Scientist: What is the target, and where does the binder sit?

Colleague: It is a deazaflavin-dependent oxidoreductase of the nitroreductase family, from Actinomycetes. The site spans loops, helices and a strand, mixing aromatic and polar side chains. All structures and binding effects here are computational predictions, not measurements.

Scientist: The target sequence is: MTQPDDYVPSLFPSVRDQVALYEATDGREGGTLEGRPVVILTHRGARSGKLRKTPVMRIELGPGYLVVASYGGAPNHPSWYHNLIANPLVLVRDGDTLRSMVAREAAGPEKAALWETADAAWPHFPEYRASTTREIPLLVLEPPG

The starting minibinder, 66 residues long, is: QKSFKEIFLENLFPKYKDHIVAFLDKYGMQILQLQDDDDLKNFLGGMSDKAFNAFYAKLMEFIKKQ

Predicted starting complex, target first:
């Protein structure tokens, strides 16, 4: 765990407070986004190197996780996408567990198959894809090593 | 020639930043995972000029009701 003085909380109070509540309660509170469970990503800013914490939808994928950079169909990729590409070693807090994971971007046939997994977990992902011309990235978080 | 969006982001963003944060936090941008001012500027800058002008109009209505 990095020291608190290089952690920069979200600019948005609701996100900052959700992260704090999740961590204080091991996910018993603050554990959902639009009714779906979340995990907390701890990741490094691509430019700043500062520590960030971001709730993302919890989608299990074997021993790891699938994360979808849909941003609700927004026109730009979320900053956590760029951070994970630049600094792929992340921490995932899932309830009371905290694990190191390594991020990689899925492409080609793997990405096509992973969209089936994502859509099963959140049925609004197809409408997010339809609402933007941005190709929404899919990232796989895997145990290191 | 700079668009209104570009002028706003270069010159007016600091004046309106807290209002923008309050507006987005309140009005259903729950998937916004923006961490700092640069993220917010990049998000807004990614909007088309038409979308930004519509956003600005809604922002001004939000500020007026405060």
């Amino acid at each position: 765990m990095t020291q608190p003085d290089d952690y920069v909380p979200s600019l948005f109070p609701s996100v900052r407070d959700q992260v704090a509540l999740y961590e204080a309660t091991d996910g018993r509170e603050g554990g959902t986004l639009e009714g779906r469970p979340v995990v907390i990503l701890t990741h490094r800013g691509a430019r700043s190197g500062k520590l960030r914490k971001t709730p993302v939808m919890r989608i299990e994928l074997g021993p790891g996780y699938l994360v979808v950079a849909s941003y609700g169909g927004a026109p730009n990729h979320p900053s956590w996408y760029h951070n994970l590409i630049a600094n792929p070693l992340v921490l995932v807090r899932d309830g009371d567990t905290l694990r190191s994971m390594v991020a990689r971007e899925a492409a080609g046939p793997e990405k096509a198959a992973l969209w089936e997994t994502a859509d099963a977990a959140w049925p609004h992902f197809p409408e997010y894809r339809a609402s933007t011309t941005r190709e929404i990235p899919l990232l796989v978080l895997e145990p290191p090593g | 020639q700079k668009s209104f969006k570009e002028i706003f982001l270069e010159n007016l963003f600091p004046k309106y930043k807290d209002h923008i944060v309050a507006f987005l936090d309140k009005y259903g941008m729950q998937i916004l995972q923006l961490q700092d001012d640069d993220d917010l500027k990049n998000f807004l800058g990614g909007m088309s000029d038409k979308a930004f002008n519509a956003f600005y109009a809604k922002l001004m209505e939000f500020i007026k009701k405060q």

What does L24R+D39S do to this binder?

Colleague: The modelled interface deteriorates sharply. Binder L24, in helix 1, rests against target F12, while D39, in helix 2, hydrogen-bonds to target S79. The candidate cannot be placed reliably. Putting a charge beside an aromatic ring or shortening the hydrogen-bonding side chain could be responsible.

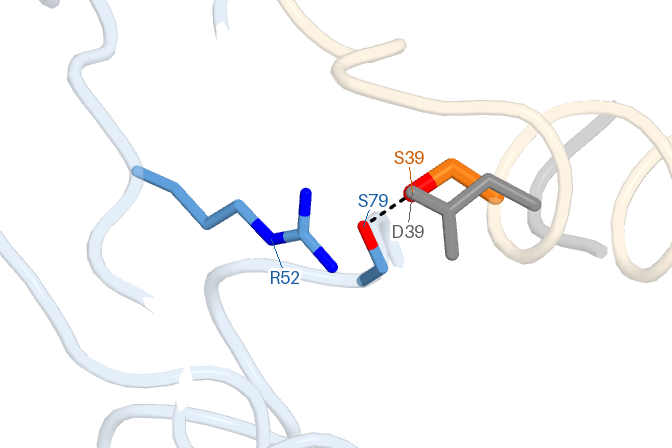
Binder edit D39S near target R52 and S79, with the old side chain gray, the new one orange and target residues blue. In every panel, a dashed line is a polar contact in that particular model; only those that persist from model to model count as bonds in the text.

Scientist: And M29R+L34M, in the loop between those helices?

Colleague: That is predicted to strengthen binding, giving the best design so far. Like the leucine, M34 lies against target F12 and Y71 and bonds through its backbone to target S10. R29 grazes target E34, whereas M29 has no stable partner, and binder Q30 gains contact with target Y71. Flexible methionine may help the loop settle, but either edit could contribute.

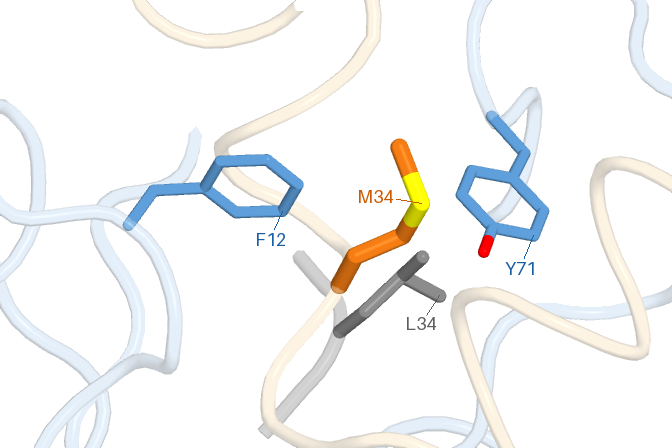
Binder edit L34M with target F12 and Y71.

Scientist: Building on that, what about V21M+R29M?

Colleague: The modelled interface deteriorates. In helix 1, M21 touches target L11 and F12 just as valine does, and M29 trades target E34 for L33 and W122. However, binder D25 loses its packing on target S14 and its bond to that residue's backbone, perhaps because the helix shifts.

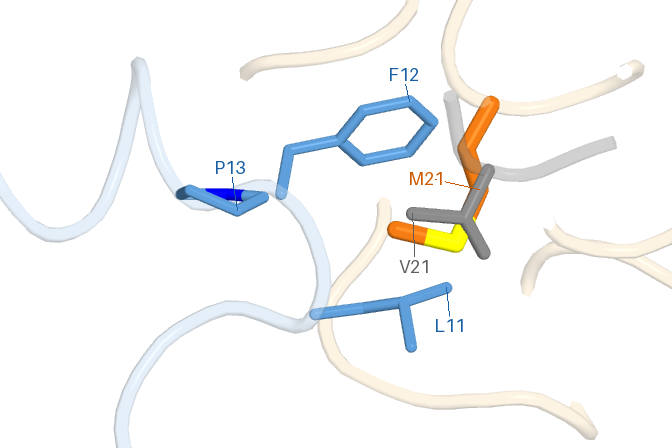
Binder edit V21M beside target L11, F12 and P13.

Scientist: How does D25T+M47D fare?

Colleague: It is predicted to weaken binding greatly, leaving no trustworthy pose. Binder D25 nestles against target F12, P13 and S14, hydrogen-bonding to the serine's side chain and backbone. Threonine probably cannot reproduce that arrangement, though D47 also adds charge where the binder's loop methionine skims target P75.

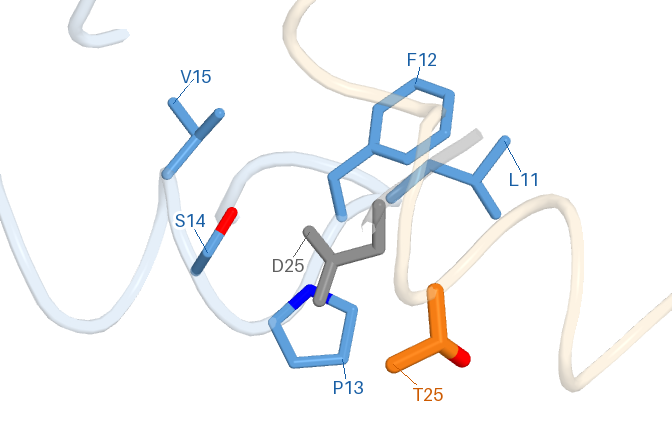
Binder edit D25T, overlaid on the earlier pose, with target L11 through V15.

Scientist: What happens with R29K+Q30F?

Colleague: Predicted binding is essentially unchanged, so neither edit is kept. K29 gives up arginine's faint contact with target E34. F30 meets target Y71, as glutamine does, and adds G72, with no evident net benefit.

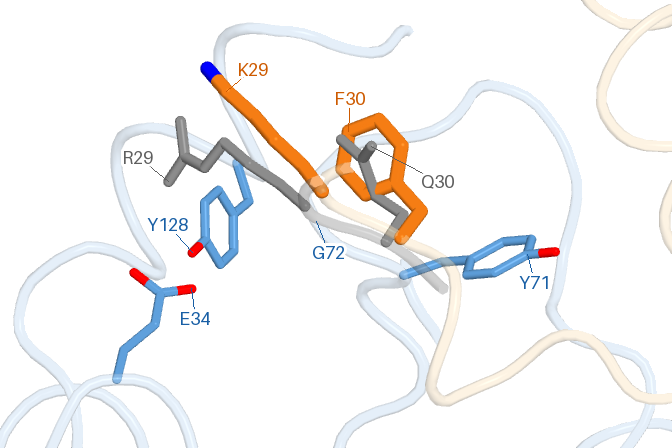
Binder edits R29K+Q30F with target E34, Y71, G72 and Y128.

Scientist: And M34L+Q35I?

Colleague: This pair is predicted to weaken binding. Binder Q35 makes a backbone-to-backbone hydrogen bond with target L11, leans on R52 and bonds to T54. I35 instead lies against target F12 and Y71, while L34 keeps only Y71. Neighboring binder residues lose contacts too, suggesting that the loop rearranges without its polar attachments.

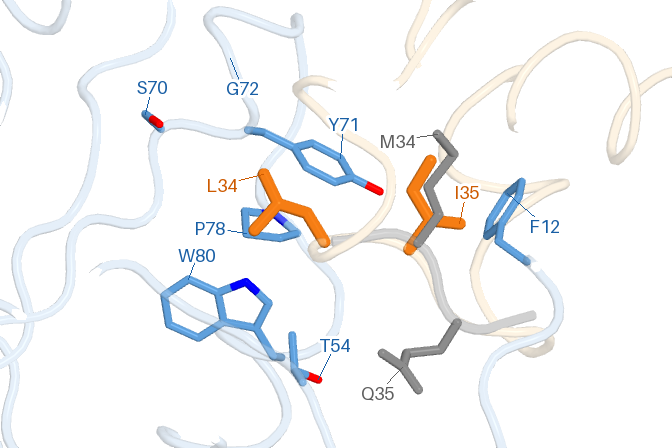
Binder edits M34L+Q35I with target residues including F12, T54 and Y71.

Scientist: What about Q33V+F43M?

Colleague: The modelled interface deteriorates severely, and the binder's placement becomes uncertain. Its loop residue Q33 fits among target Y71, P78 and W80, hydrogen-bonding to the tryptophan, which valine's side chain cannot do. Replacing F43, which touches target A74 from helix 2, may also matter.

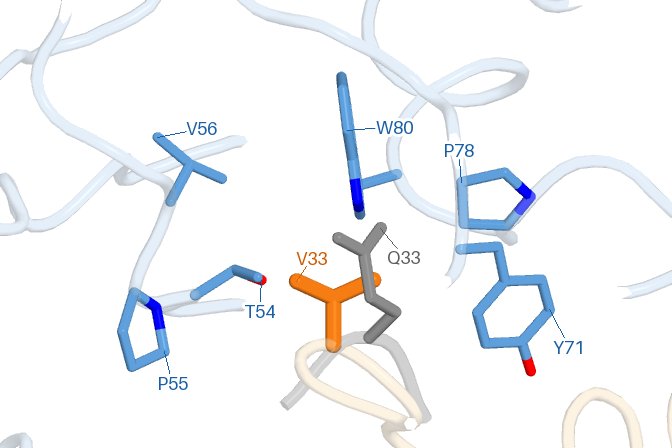
Binder edit Q33V with target residues including Y71, P78 and W80.

Scientist: What does I31P+M34L do?

Colleague: It is predicted to weaken binding substantially. Binder I31 covers target F12 and V15, but proline finds no lasting partner. L34 retains target F12 while losing Y71 and the bond to S10. Proline plausibly both removes hydrophobic contact and constrains the loop, although its effect is not isolated.

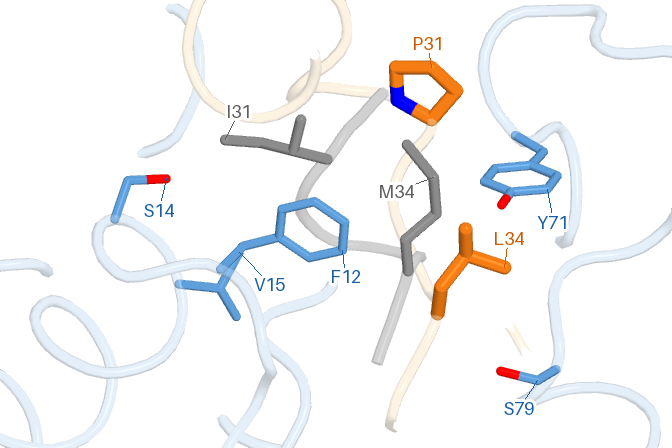
Binder edits I31P+M34L with target residues including F12, V15 and Y71.

Scientist: And the candidate with D25K+D39I?

Colleague: Its modelled interface deteriorates drastically, with no dependable pose. Both binder aspartates accept hydrogen bonds, D25 from target S14 and D39 from target S79. Neither replacement side chain can accept one, which may explain the loss.

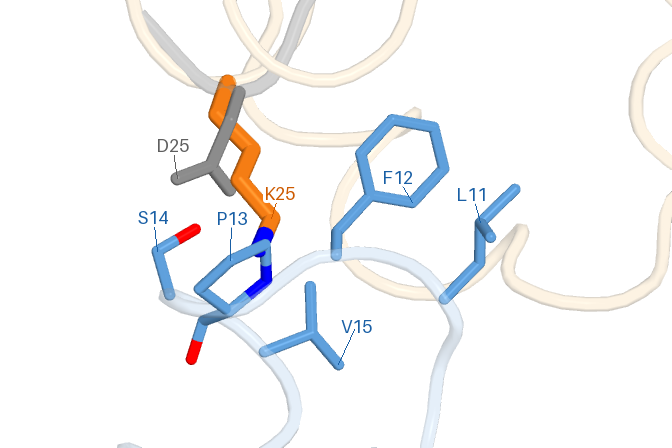
Binder edit D25K, overlaid on the earlier pose, with target L11 through V15.

Scientist: How about L24I+D37I?

Colleague: Binding is predicted to weaken greatly, and the new contacts cannot be trusted. Isoleucine branches closer to the backbone than leucine and may fit target F12 poorly. Binder D37 only brushes target L11, but replacing it might disturb helix 2.

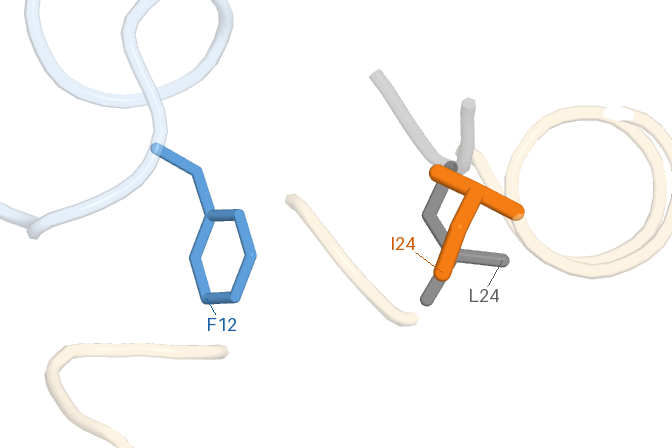
Binder edit L24I beside target F12.

Scientist: What comes of D37N+L40I?

Colleague: The modelled interface holds about level, and the best design so far stands. N37 grazes target L11 as aspartate does, while binder position 40 switches from target L11 to F12. One hydrophobic contact seems to substitute for another.

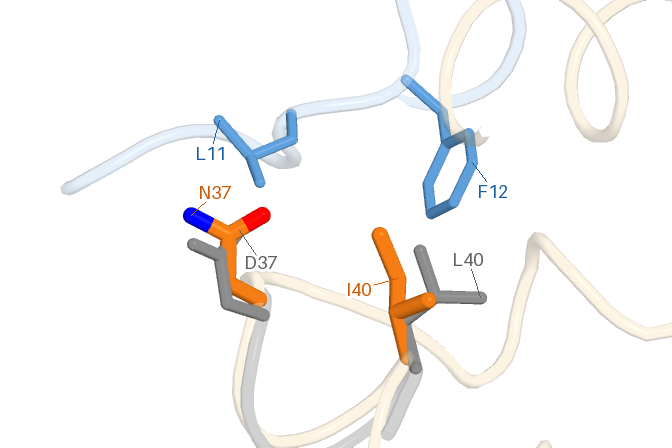
Binder edits D37N+L40I with target L11 and F12.

Scientist: And I31L+D39Y?

Colleague: That is predicted to weaken binding. Binder position 31 leaves target F12 and V15 for Y71, and Y39 touches target S79 without aspartate's hydrogen bond. Binder L32 also moves off target L33 and P55 onto F12, and binder Q30 loses target Y71. Either the reshuffled loop or the missing bond could be the cost.

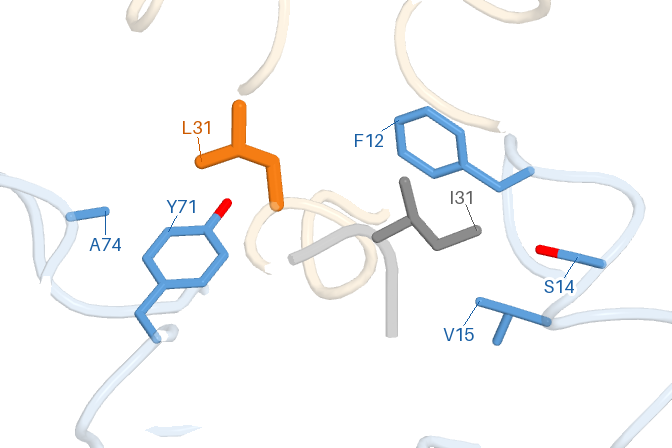
Binder edit I31L with target residues including F12, V15 and Y71.

Scientist: What about L32W+N42Y?

Colleague: The modelled interface improves, making this the best design so far. In the loop, W32 keeps leucine's contacts with target V15, L33 and P55 and extends to E34. In helix 2, N42 bonds through its backbone to target N76, whereas Y42 both bonds to and rests against it. The larger rings may cover more surface, although packing on target W80, Y71 and A74 by binder Q33, M34 and F43, respectively, is lost.

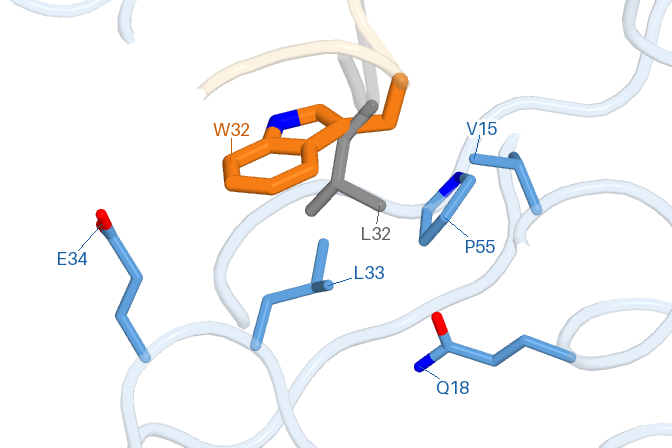
Binder edit L32W with target V15, Q18, L33, E34 and P55.

Scientist: From there, what does R29L+Y42E do?

Colleague: It is predicted to strengthen binding, and both edits carry forward. Binder R29 by now forms a salt bridge with target E34, yet L29 has no consistent partner. E42 still touches target N76 but loses the hydrogen bond. Binder Q30 gains a bond to the backbone of target G72; otherwise, the contacts do not explain the gain.

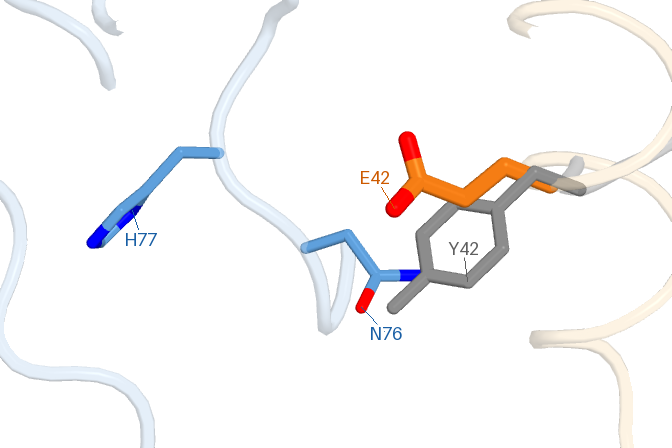
Binder edit Y42E with target N76 and H77.

Scientist: How does Q33W+M34V fare?

Colleague: The modelled interface deteriorates sharply. W33 contacts target Y71, P78 and W80 but lacks glutamine's hydrogen bond to W80, while V34 keeps methionine's contact with target F12. Binder D25 loses packing on target P13 and S14, and the bond to target G72 disappears. Added bulk or branching may distort the loop.

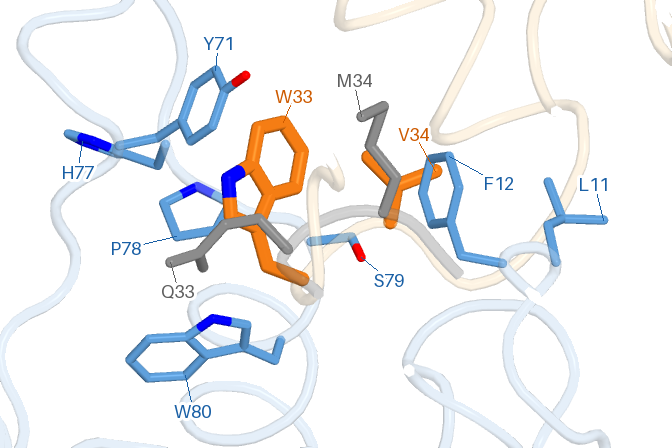
Binder edits Q33W+M34V with target residues including F12, Y71, P78 and W80.

Scientist: And Q35T+D37R?

Colleague: This candidate is predicted to weaken binding. T35 preserves the backbone bond with target L11 but loses R52 and T54, probably because threonine is too short. R37, like aspartate, only skims target L11. Binder Q30 again loses its bond to target G72.

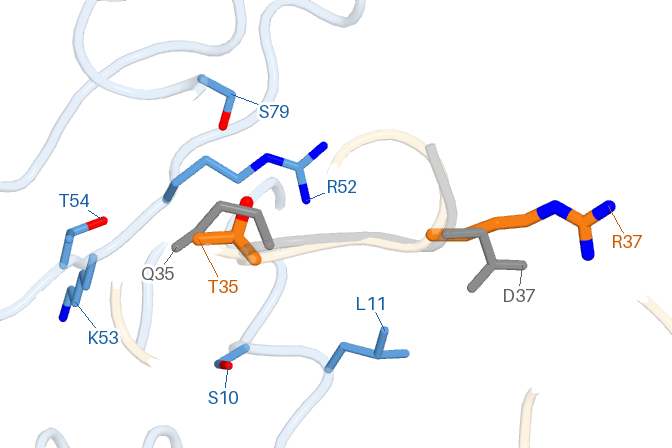
Binder edits Q35T+D37R with target residues including L11, R52 and T54.

Scientist: Which design is best overall?

Colleague: The one carrying M29L+L32W+L34M+N42E relative to the start. Its interface is confidently modelled, and its predicted binding is far stronger. Its sequence is: QKSFKEIFLENLFPKYKDHIVAFLDKYGLQIWQMQDDDDLKEFLGGMSDKAFNAFYAKLMEFIKKQ

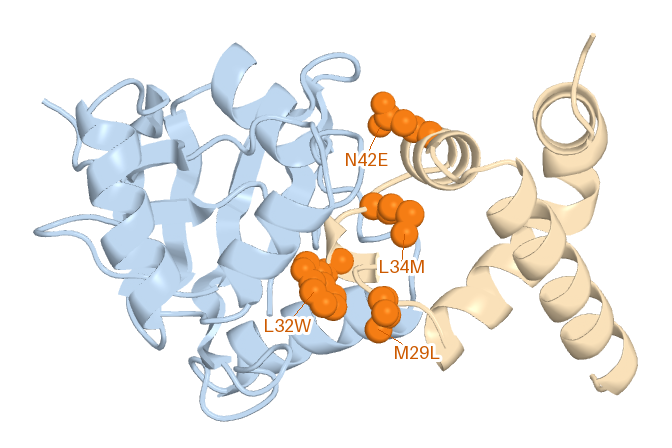
The final complex, with the target pale blue, the binder pale orange and side chains differing from the start as orange spheres.

Scientist: So what does this target want from a binder?

Colleague: The predictions favor hydrophobic cover for target L11 and F12, supplied by binder V21, L24, I31, M34 and L40, with a broad ring at 32 reaching target V15 and P55. Around this they favor well-placed polar groups: binder D25 to target S14, Q33 to W80, Q35 to T54 and D39 to S79. Binder D36 and D38 add salt bridges to target R52 and R47.

Because the edits come in pairs, individual preferences remain inferences. Binder positions 29 and 42 appear to accept varied chemistry. The predictions argue against replacing L24 or the aspartates at 25 and 39, putting proline at 31, or exchanging the glutamines at 33 and 35 for shorter or hydrophobic side chains.